# Substitutions in a minibinder against a sigma-70 region 4 domain-containing protein

A glutamate stands out among the largely nonpolar side chains at the centre of this site, where both interface helices of the starting binder reach it. The target is an RNA polymerase sigma-70 region 4 domain-containing protein from Candidatus Blackburnbacteria, possibly a single domain of it, and the binder is an 84-residue minibinder.

Target sequence: MNQVDLAALTIYHDLITTLRERGYTEAESAEIFANLTAQAEMEVVEELISKLTDEQLAKLRDLPENATGEEIASHMGIDGEEVDSVRAQKVTQLLSELAPVIDAGDDQTV

Starting binder: MSSKKRALAFLARLIFFSSRKQVEDLEELIEILEELLENGDDASEEEKEELEEFLSIAKRVLNHFRNTLSQFEKQVRKKLEKFD

Here is the predicted structure of the unmutated complex.
Amino acid sequence: MNQVDLAALTIYHDLITTLRERGYTEAESAEIFANLTAQAEMEVVEELISKLTDEQLAKLRDLPENATGEEIASHMGIDGEEVDSVRAQKVTQLLSELAPVIDAGDDQTV
Amino acid sequence: MSSKKRALAFLARLIFFSSRKQVEDLEELIEILEELLENGDDASEEEKEELEEFLSIAKRVLNHFRNTLSQFEKQVRKKLEKFD
Repeated sequence: MNQVDLAALTIYHDLITTLRERGYTEAESAEIFANLTAQAEMEVVEELISKLTDEQLAKLRDLPENATGEEIASHMGIDGEEVDSVRAQKVTQLLSELAPVIDAGDDQTV
Repeated sequence: MSSKKRALAFLARLIFFSSRKQVEDLEELIEILEELLENGDDASEEEKEELEEFLSIAKRVLNHFRNTLSQFEKQVRKKLEKFD
């Protein structure tokens, strides 16, 4: 069996379901989902940056410009499981913060 | 290139790689689920219905993950342009 994280899949399904229940079309839900989850990815990046130690910053300077994402993770000592955990946390936070806004803004401007 | 811009570029590349692996893993899950439906000769109608519903969910999420990768790349590009 592949290693798809079922908990992560449930989080994303809940987001899609919430948007559809609020009356968004499939196309609107797709756009909102993409923007929210891309924002979560950016927040993961920013959190990782904020946690960089001086040692990790020095390692960052030694990486070749064409290093792959896998090579960067290995060289910096950033665990893929940690990334997945932080991502799930950020998506959950965004869902929690967005649900009241979606309810309150059914006919309101942004 | 500033240290902050370099960190953004490299860590975003790491996160993009992680996100692409999610897409690939979900594609594999969908293939497995489709084979189970095709080869599930003795599954009850309730079991097939549950599997079909889960497959629909997985495909819907897959489409959204693909859109997320595109949007993330755009947002990274915009942030990097801010340093220039």

That glutamate is target E41. Binder helix 1 lies mainly against the stretch of the target from E41 to R87, while helix 2 covers residues from L6 to E46. Each step makes one substitution in the incumbent, the best design so far. All structures and binding changes here are computed by a model, not measured.

## 1. Q71N

The first substitution shortens binder Q71, a helix 2 residue resting on target A34. Q71N is predicted to be harmless, leaving binding about the same, and the starting design remains the incumbent. Asparagine keeps the A34 contact, reaches target A38 and hydrogen bonds to target N35, while binder A7 loses its packing on target I49. The new hydrogen bond appears to bring little net benefit.

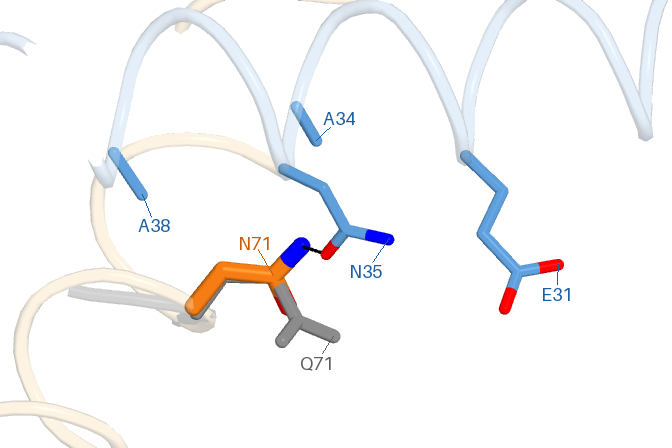
Q71N, with the old side chain in gray, the new one in orange, and target E31, A34, N35 and A38 in blue. Throughout, dashed lines are the polar contacts of just the one model drawn; a bond that most other predictions lack is treated as absent in the text.

## 2. F72K

Binder F72, on helix 2, lies against target A38, E41, M42 and V45. Replacing it with lysine is predicted to diminish binding severely. The variant has no reliable modelled pose, so its contacts are unknown. The original structure suggests that a flexible, charged side chain is a poor replacement for a ring covering this mostly nonpolar patch.

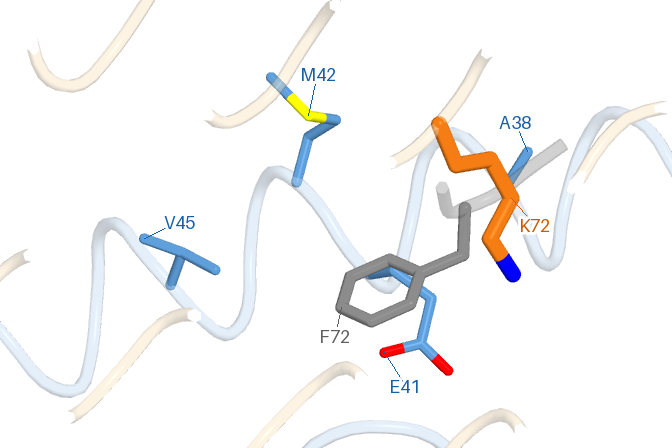
F72K, shown with target A38, E41, M42 and V45.

## 3. T68Y

Binder T68, also on helix 2, hydrogen bonds to target T37 and packs against T37 and A38. T68Y is predicted to boost binding, and this design becomes the incumbent. Tyrosine gives up the hydrogen bond but extends along the target helix over A34, T37 and E41. Nearby, binder V61 gains contact with target H13, and binder H64 meets target E26 and hydrogen bonds to target S29. The benefit probably comes from broader coverage by the ring and closer seating of helix 2.

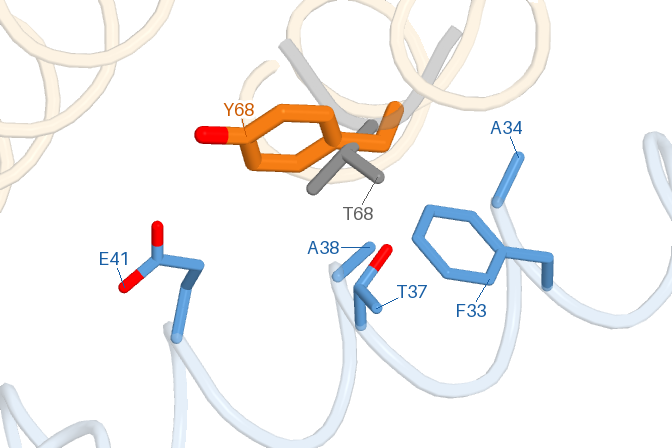
Binder T68Y beside target F33, A34, T37, A38 and E41.

## 4. N67K

N67K places a positive charge at a helix 2 position that only grazes target A34. The substitution is predicted to be harmful, so the T68Y design stands. Lysine merely brushes target A30 and A34, and binder H64 loses its packing against target E26. The charge finds no partner on the target, and the longer chain may unsettle the neighbouring histidine.

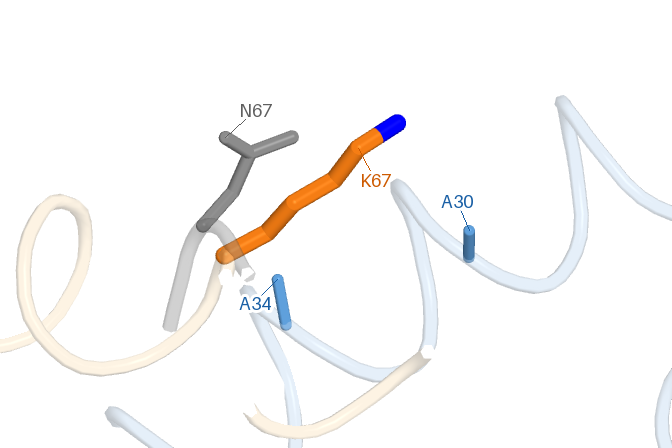
N67K near target A30 and A34.

## 5. L14I

On helix 1, binder L14 contacts target I72, A73 and I78. Exchanging it for its isomer isoleucine is predicted to diminish binding. The new residue keeps target I72 and A73 but touches G69 in place of I78, and binder R13 no longer packs against target T68. Leucine branches farther from the backbone, which likely helps it reach the nonpolar side chain of I78.

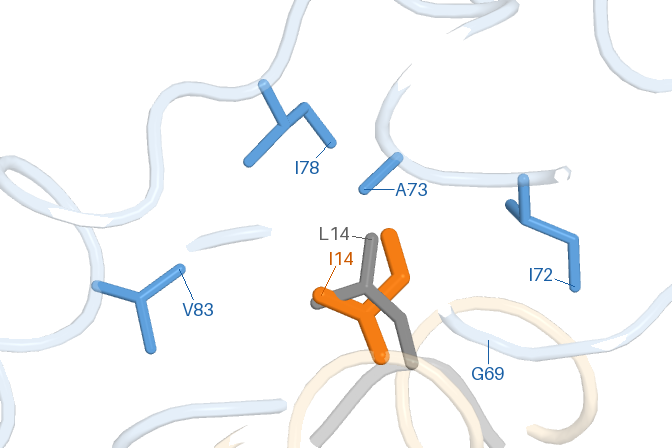
L14I among target G69, I72, A73, I78 and V83.

## 6. F10W

F10W enlarges a helix 1 ring that sits among target L60, L63, E65 and I72. It is predicted to be very harmful. Tryptophan retains those neighbours and adds target P64 and A67, while binder F17 gains target T68. However, binder R6 loses its hydrogen bond to the target L63 backbone, and binder L11 and R13 lose packing on target L52 and T68, respectively. The larger ring seems to gain its contacts at the expense of the surrounding fit.

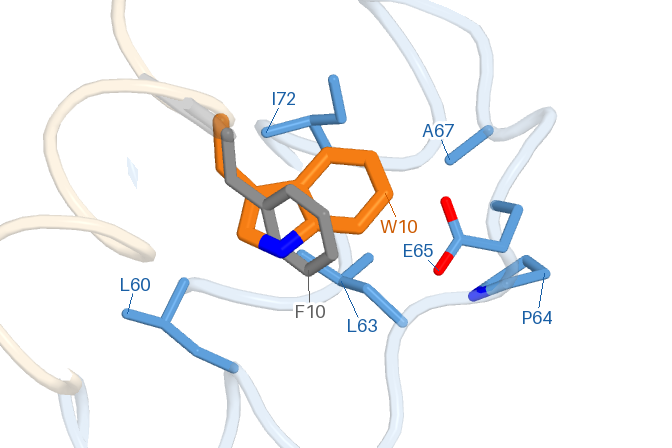
F10W with target L60, L63, P64, E65, A67 and I72.

## 7. I15F

Binder I15 projects from helix 1 into a pocket lined by target E41, V44, V45, L48 and V83. Phenylalanine here is predicted to diminish binding sharply. The ring touches the same residues, but binder L11 loses target L48 and L52, and binder R13 loses target T68. Gains elsewhere, including a hydrogen bond from binder S18 to target D84, do not compensate. The extra bulk probably shifts helix 1 out of its close fit.

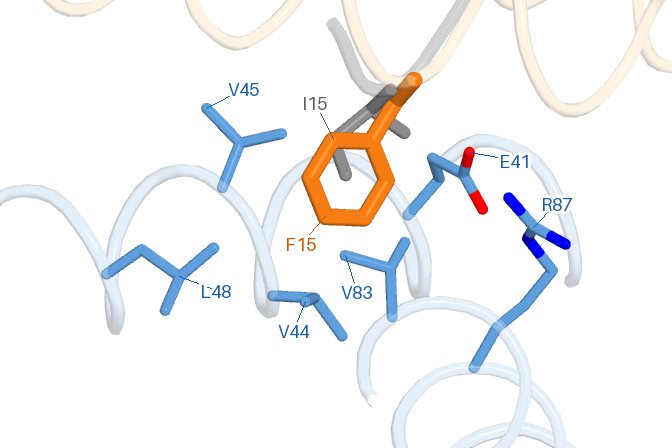
I15F amid target E41, V44, V45, L48, V83 and R87.

## 8. F65Y

This step adds a hydroxyl to binder F65, which meets the rings of target Y12 and F33 from helix 2. The change is predicted to be strongly harmful. Tyrosine keeps both partners, and binder Q22 and H64 even gain hydrogen bonds to the target, so the contacts do not explain the result. One possibility is the cost of burying a hydroxyl without a suitable partner.

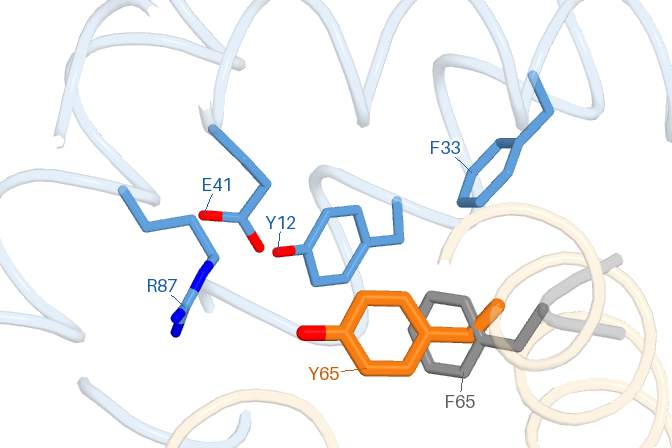
F65Y alongside target Y12, F33, E41 and R87.

## 9. V61F

The small helix 2 residue V61 nestles against target L9, Y12 and H13. V61F is predicted to diminish binding greatly. Phenylalanine trades target H13 for F33. Binder R60 gains target Y12, but both R60 and binder H64 leave target I16, and H64 loses its hydrogen bond to target S29. The ring likely crowds a space suited to valine and displaces its neighbours.

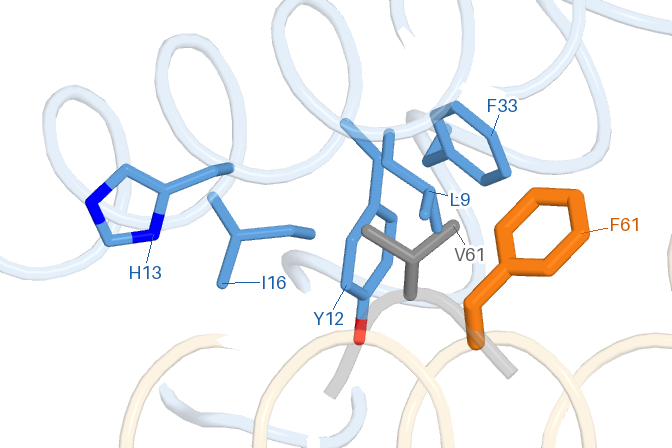
V61F with target L9, Y12, H13, I16 and F33.

## 10. M1Y

Binder M1, in the loop at the start of the chain, makes only glancing contact with target E65. Tyrosine in its place is predicted to be harmful. It forms no consistent contact with the target, and the contacts offer no clear reason for the decline.

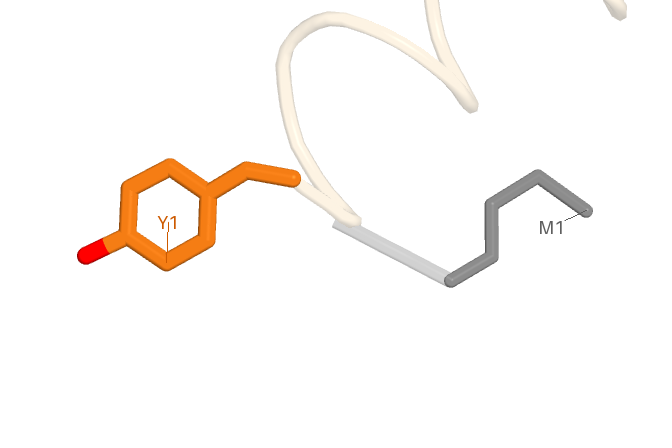
M1Y, with the old binder overlaid on the new pose and no target residue near enough to draw.

## 11. L26M

L26M alters a helix 1 residue that lightly skims target V4 and L9. It is predicted to diminish binding. Methionine actually packs more fully against target L9, so lost contact is not an evident cause. Holding its more flexible chain in place may cost more than the packing returns.

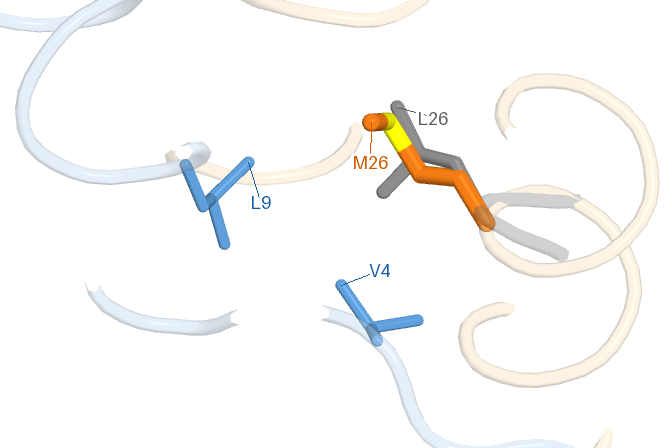
L26M next to target V4 and L9.

## 12. A7I

In the incumbent, binder A7 on helix 1 is just within reach of target I49, L52 and L60. Enlarging it to isoleucine is predicted to be harmful. The new side chain settles against target I49, L57 and L60, and binder D25 gains target Q3. These additions do not account for the outcome, although crowding or the lower helix propensity of isoleucine could.

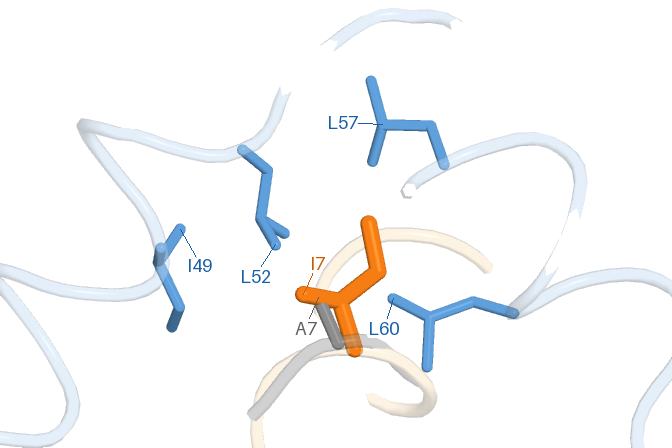
A7I among target I49, L52, L57 and L60.

## 13. F17Q

Binder F17 on helix 1 covers target G69 and E70. A change to glutamine is predicted to diminish binding substantially. A hydrogen bond to the target G69 backbone replaces the ring's packing. Binder R60 gains a hydrogen bond to target T17, but binder R13, I15 and H64 lose packing on target T68, V83 and E26, respectively. Glycine leaves the backbone exposed, and a flat ring probably suits that surface better than an amide does.

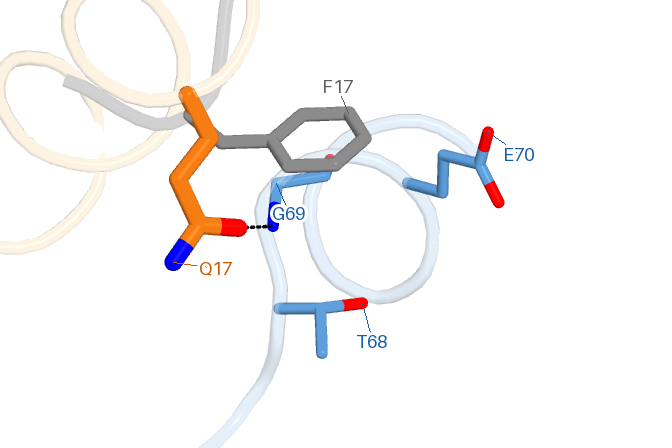
F17Q beside target T68, G69 and E70.

## 14. I57E

I57E puts an acid on helix 2 where isoleucine leans on target H13. The substitution is predicted to be highly harmful. Glutamate makes no lasting contact with the histidine or any other target residue. Binder F54 also parts from target L6 and L9, and binder R60 from target I16, suggesting that the nonpolar I57 helps hold this end of the helix down.

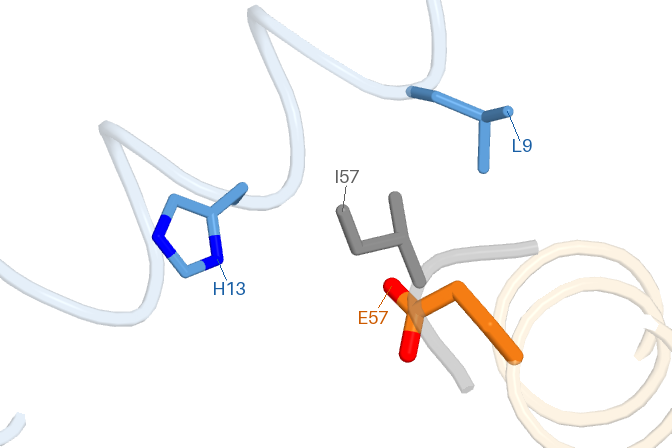
I57E near target L9 and H13.

## 15. F72R

Arginine now replaces binder F72, the ring lying across target A38, E41, M42 and V45. F72R is predicted to diminish binding. It forms a salt bridge with target E41 but gives up the ring's packing. Helix 1 contacts also shift: binder L8 and L11 gain target V45, while L11 loses target L48 and L52. The salt bridge may explain why the penalty is smaller than for lysine, though the two were made in different incumbents. Both results point to a preference for nonpolar cover here.

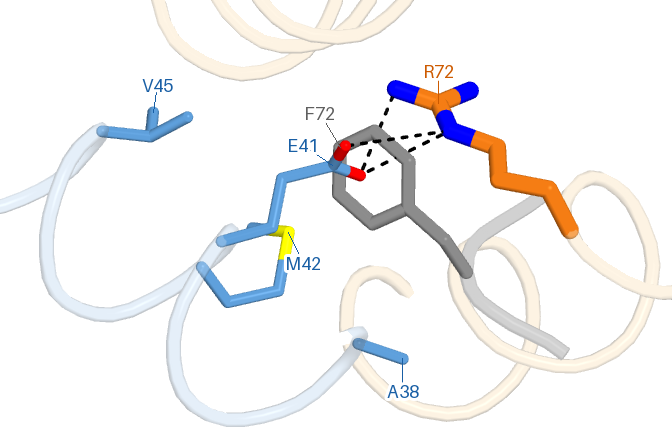
F72R with target A38, E41, M42 and V45.

## 16. I15Y

This step puts tyrosine in place of binder I15, which contacts target E41, V44, V45, L48 and V83. I15Y is predicted to be severely harmful. Tyrosine keeps the nonpolar partners but loses E41. As with phenylalanine, binder S18 gains a hydrogen bond to target D84, while binder L11 and R13 lose target L52 and T68. The shared pattern implicates ring size more than the hydroxyl.

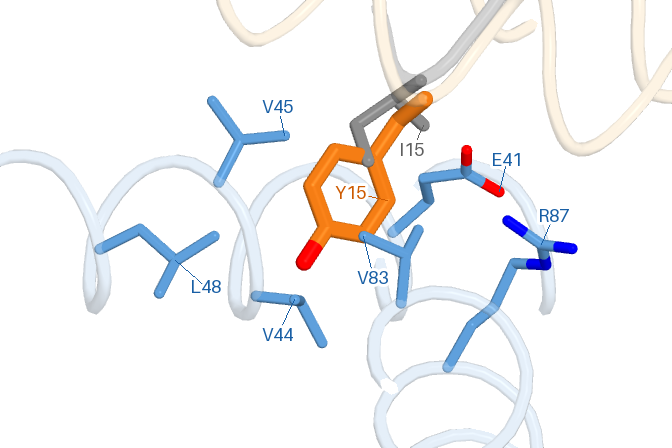
I15Y amid target E41, V44, V45, L48, V83 and R87.

## 17. R60K

Binder R60 on helix 2 rests on target I16 and forms a salt bridge with target E26, close to the like charge of target R20. R60K, which preserves the charge, is predicted to diminish binding steeply. Lysine keeps I16 but loses the salt bridge, and binder H64 also loses contact with E26. The longer reach and broad charged tip of arginine appear necessary to engage that glutamate.

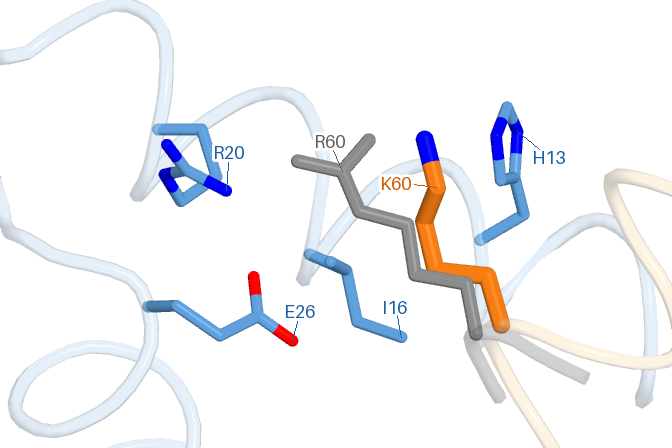
R60K alongside target H13, I16, R20 and E26.

## 18. Q71K

Q71K introduces a positive charge on helix 2 where glutamine touches target A34. It is predicted to be helpful and joins T68Y in the incumbent. Lysine keeps A34, packs against and hydrogen bonds to target N35, and forms a salt bridge with target E31. Because asparagine also bonded to N35 in step 1 without a clear benefit, the salt bridge is the likelier source of the gain.

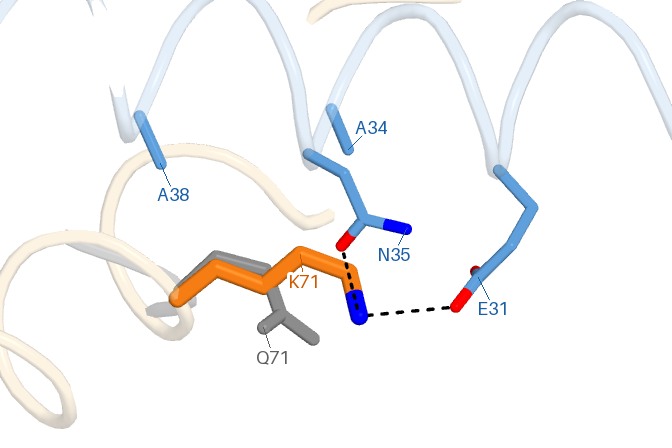
Q71K with target E31, A34, N35 and A38.

## 19. H64F

Binder H64 on helix 2 contacts target I16, E26, A30 and F33 and hydrogen bonds to S29. Substituting phenylalanine is predicted to be very harmful, so histidine stays. The new ring lies against target Y12, F33 and T37, retaining only F33 from the former surroundings. The smaller, polar histidine ring probably fits this spot because it can both pack and hydrogen bond.

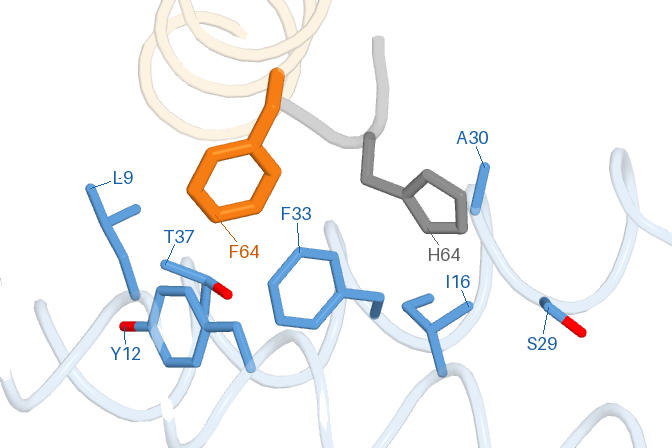
H64F among target Y12, I16, S29, A30, F33 and T37.

## The final design

The best design overall carries T68Y and Q71K. It is predicted to bind better than the starting design, and its interface is modelled with confidence. In this structure, binder Y68 also hydrogen bonds to target E41.

Final binder: MSSKKRALAFLARLIFFSSRKQVEDLEELIEILEELLENGDDASEEEKEELEEFLSIAKRVLNHFRNYLSKFEKQVRKKLEKFD

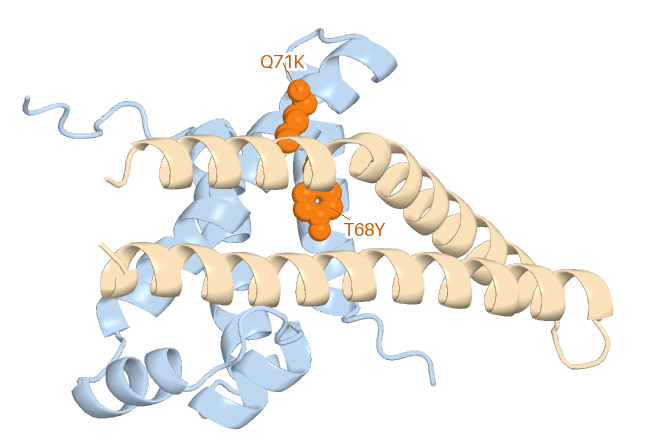
The final complex, with the target in pale blue, the binder in pale orange, and the substituted side chains Y68 and K71 as orange spheres.

## What the target wants from a binder

On binder helix 1, the predictions favor closely fitted nonpolar side chains: F10 against target L60, L63 and I72, L14 reaching target I78, the aliphatic I15 beside target V44, V45 and L48, and the flat F17 over target G69. Binder R6 and R13 bond to the target backbone, and binder S18 and S19 to target R87, though these positions were not varied.

On helix 2, they favor nonpolar I57 and compact V61 near target H13, F65 against target Y12 and F33, and F72 over target M42 and V45. Binder position 68 suits a broad tyrosine reaching target E41. The favored polar residues each have a specific partner: binder R60 pairs with target E26, binder H64 with target S29, and binder K71 with target E31.

The predictions disfavor enlarging the fitted residues at binder positions 10, 15, 61 and 65, replacing nonpolar packing with polar or charged groups at 17, 57 and 72, and adding a charge with no partner in reach. A substitution is expected to help most when it adds contacts while leaving those of its neighbours intact.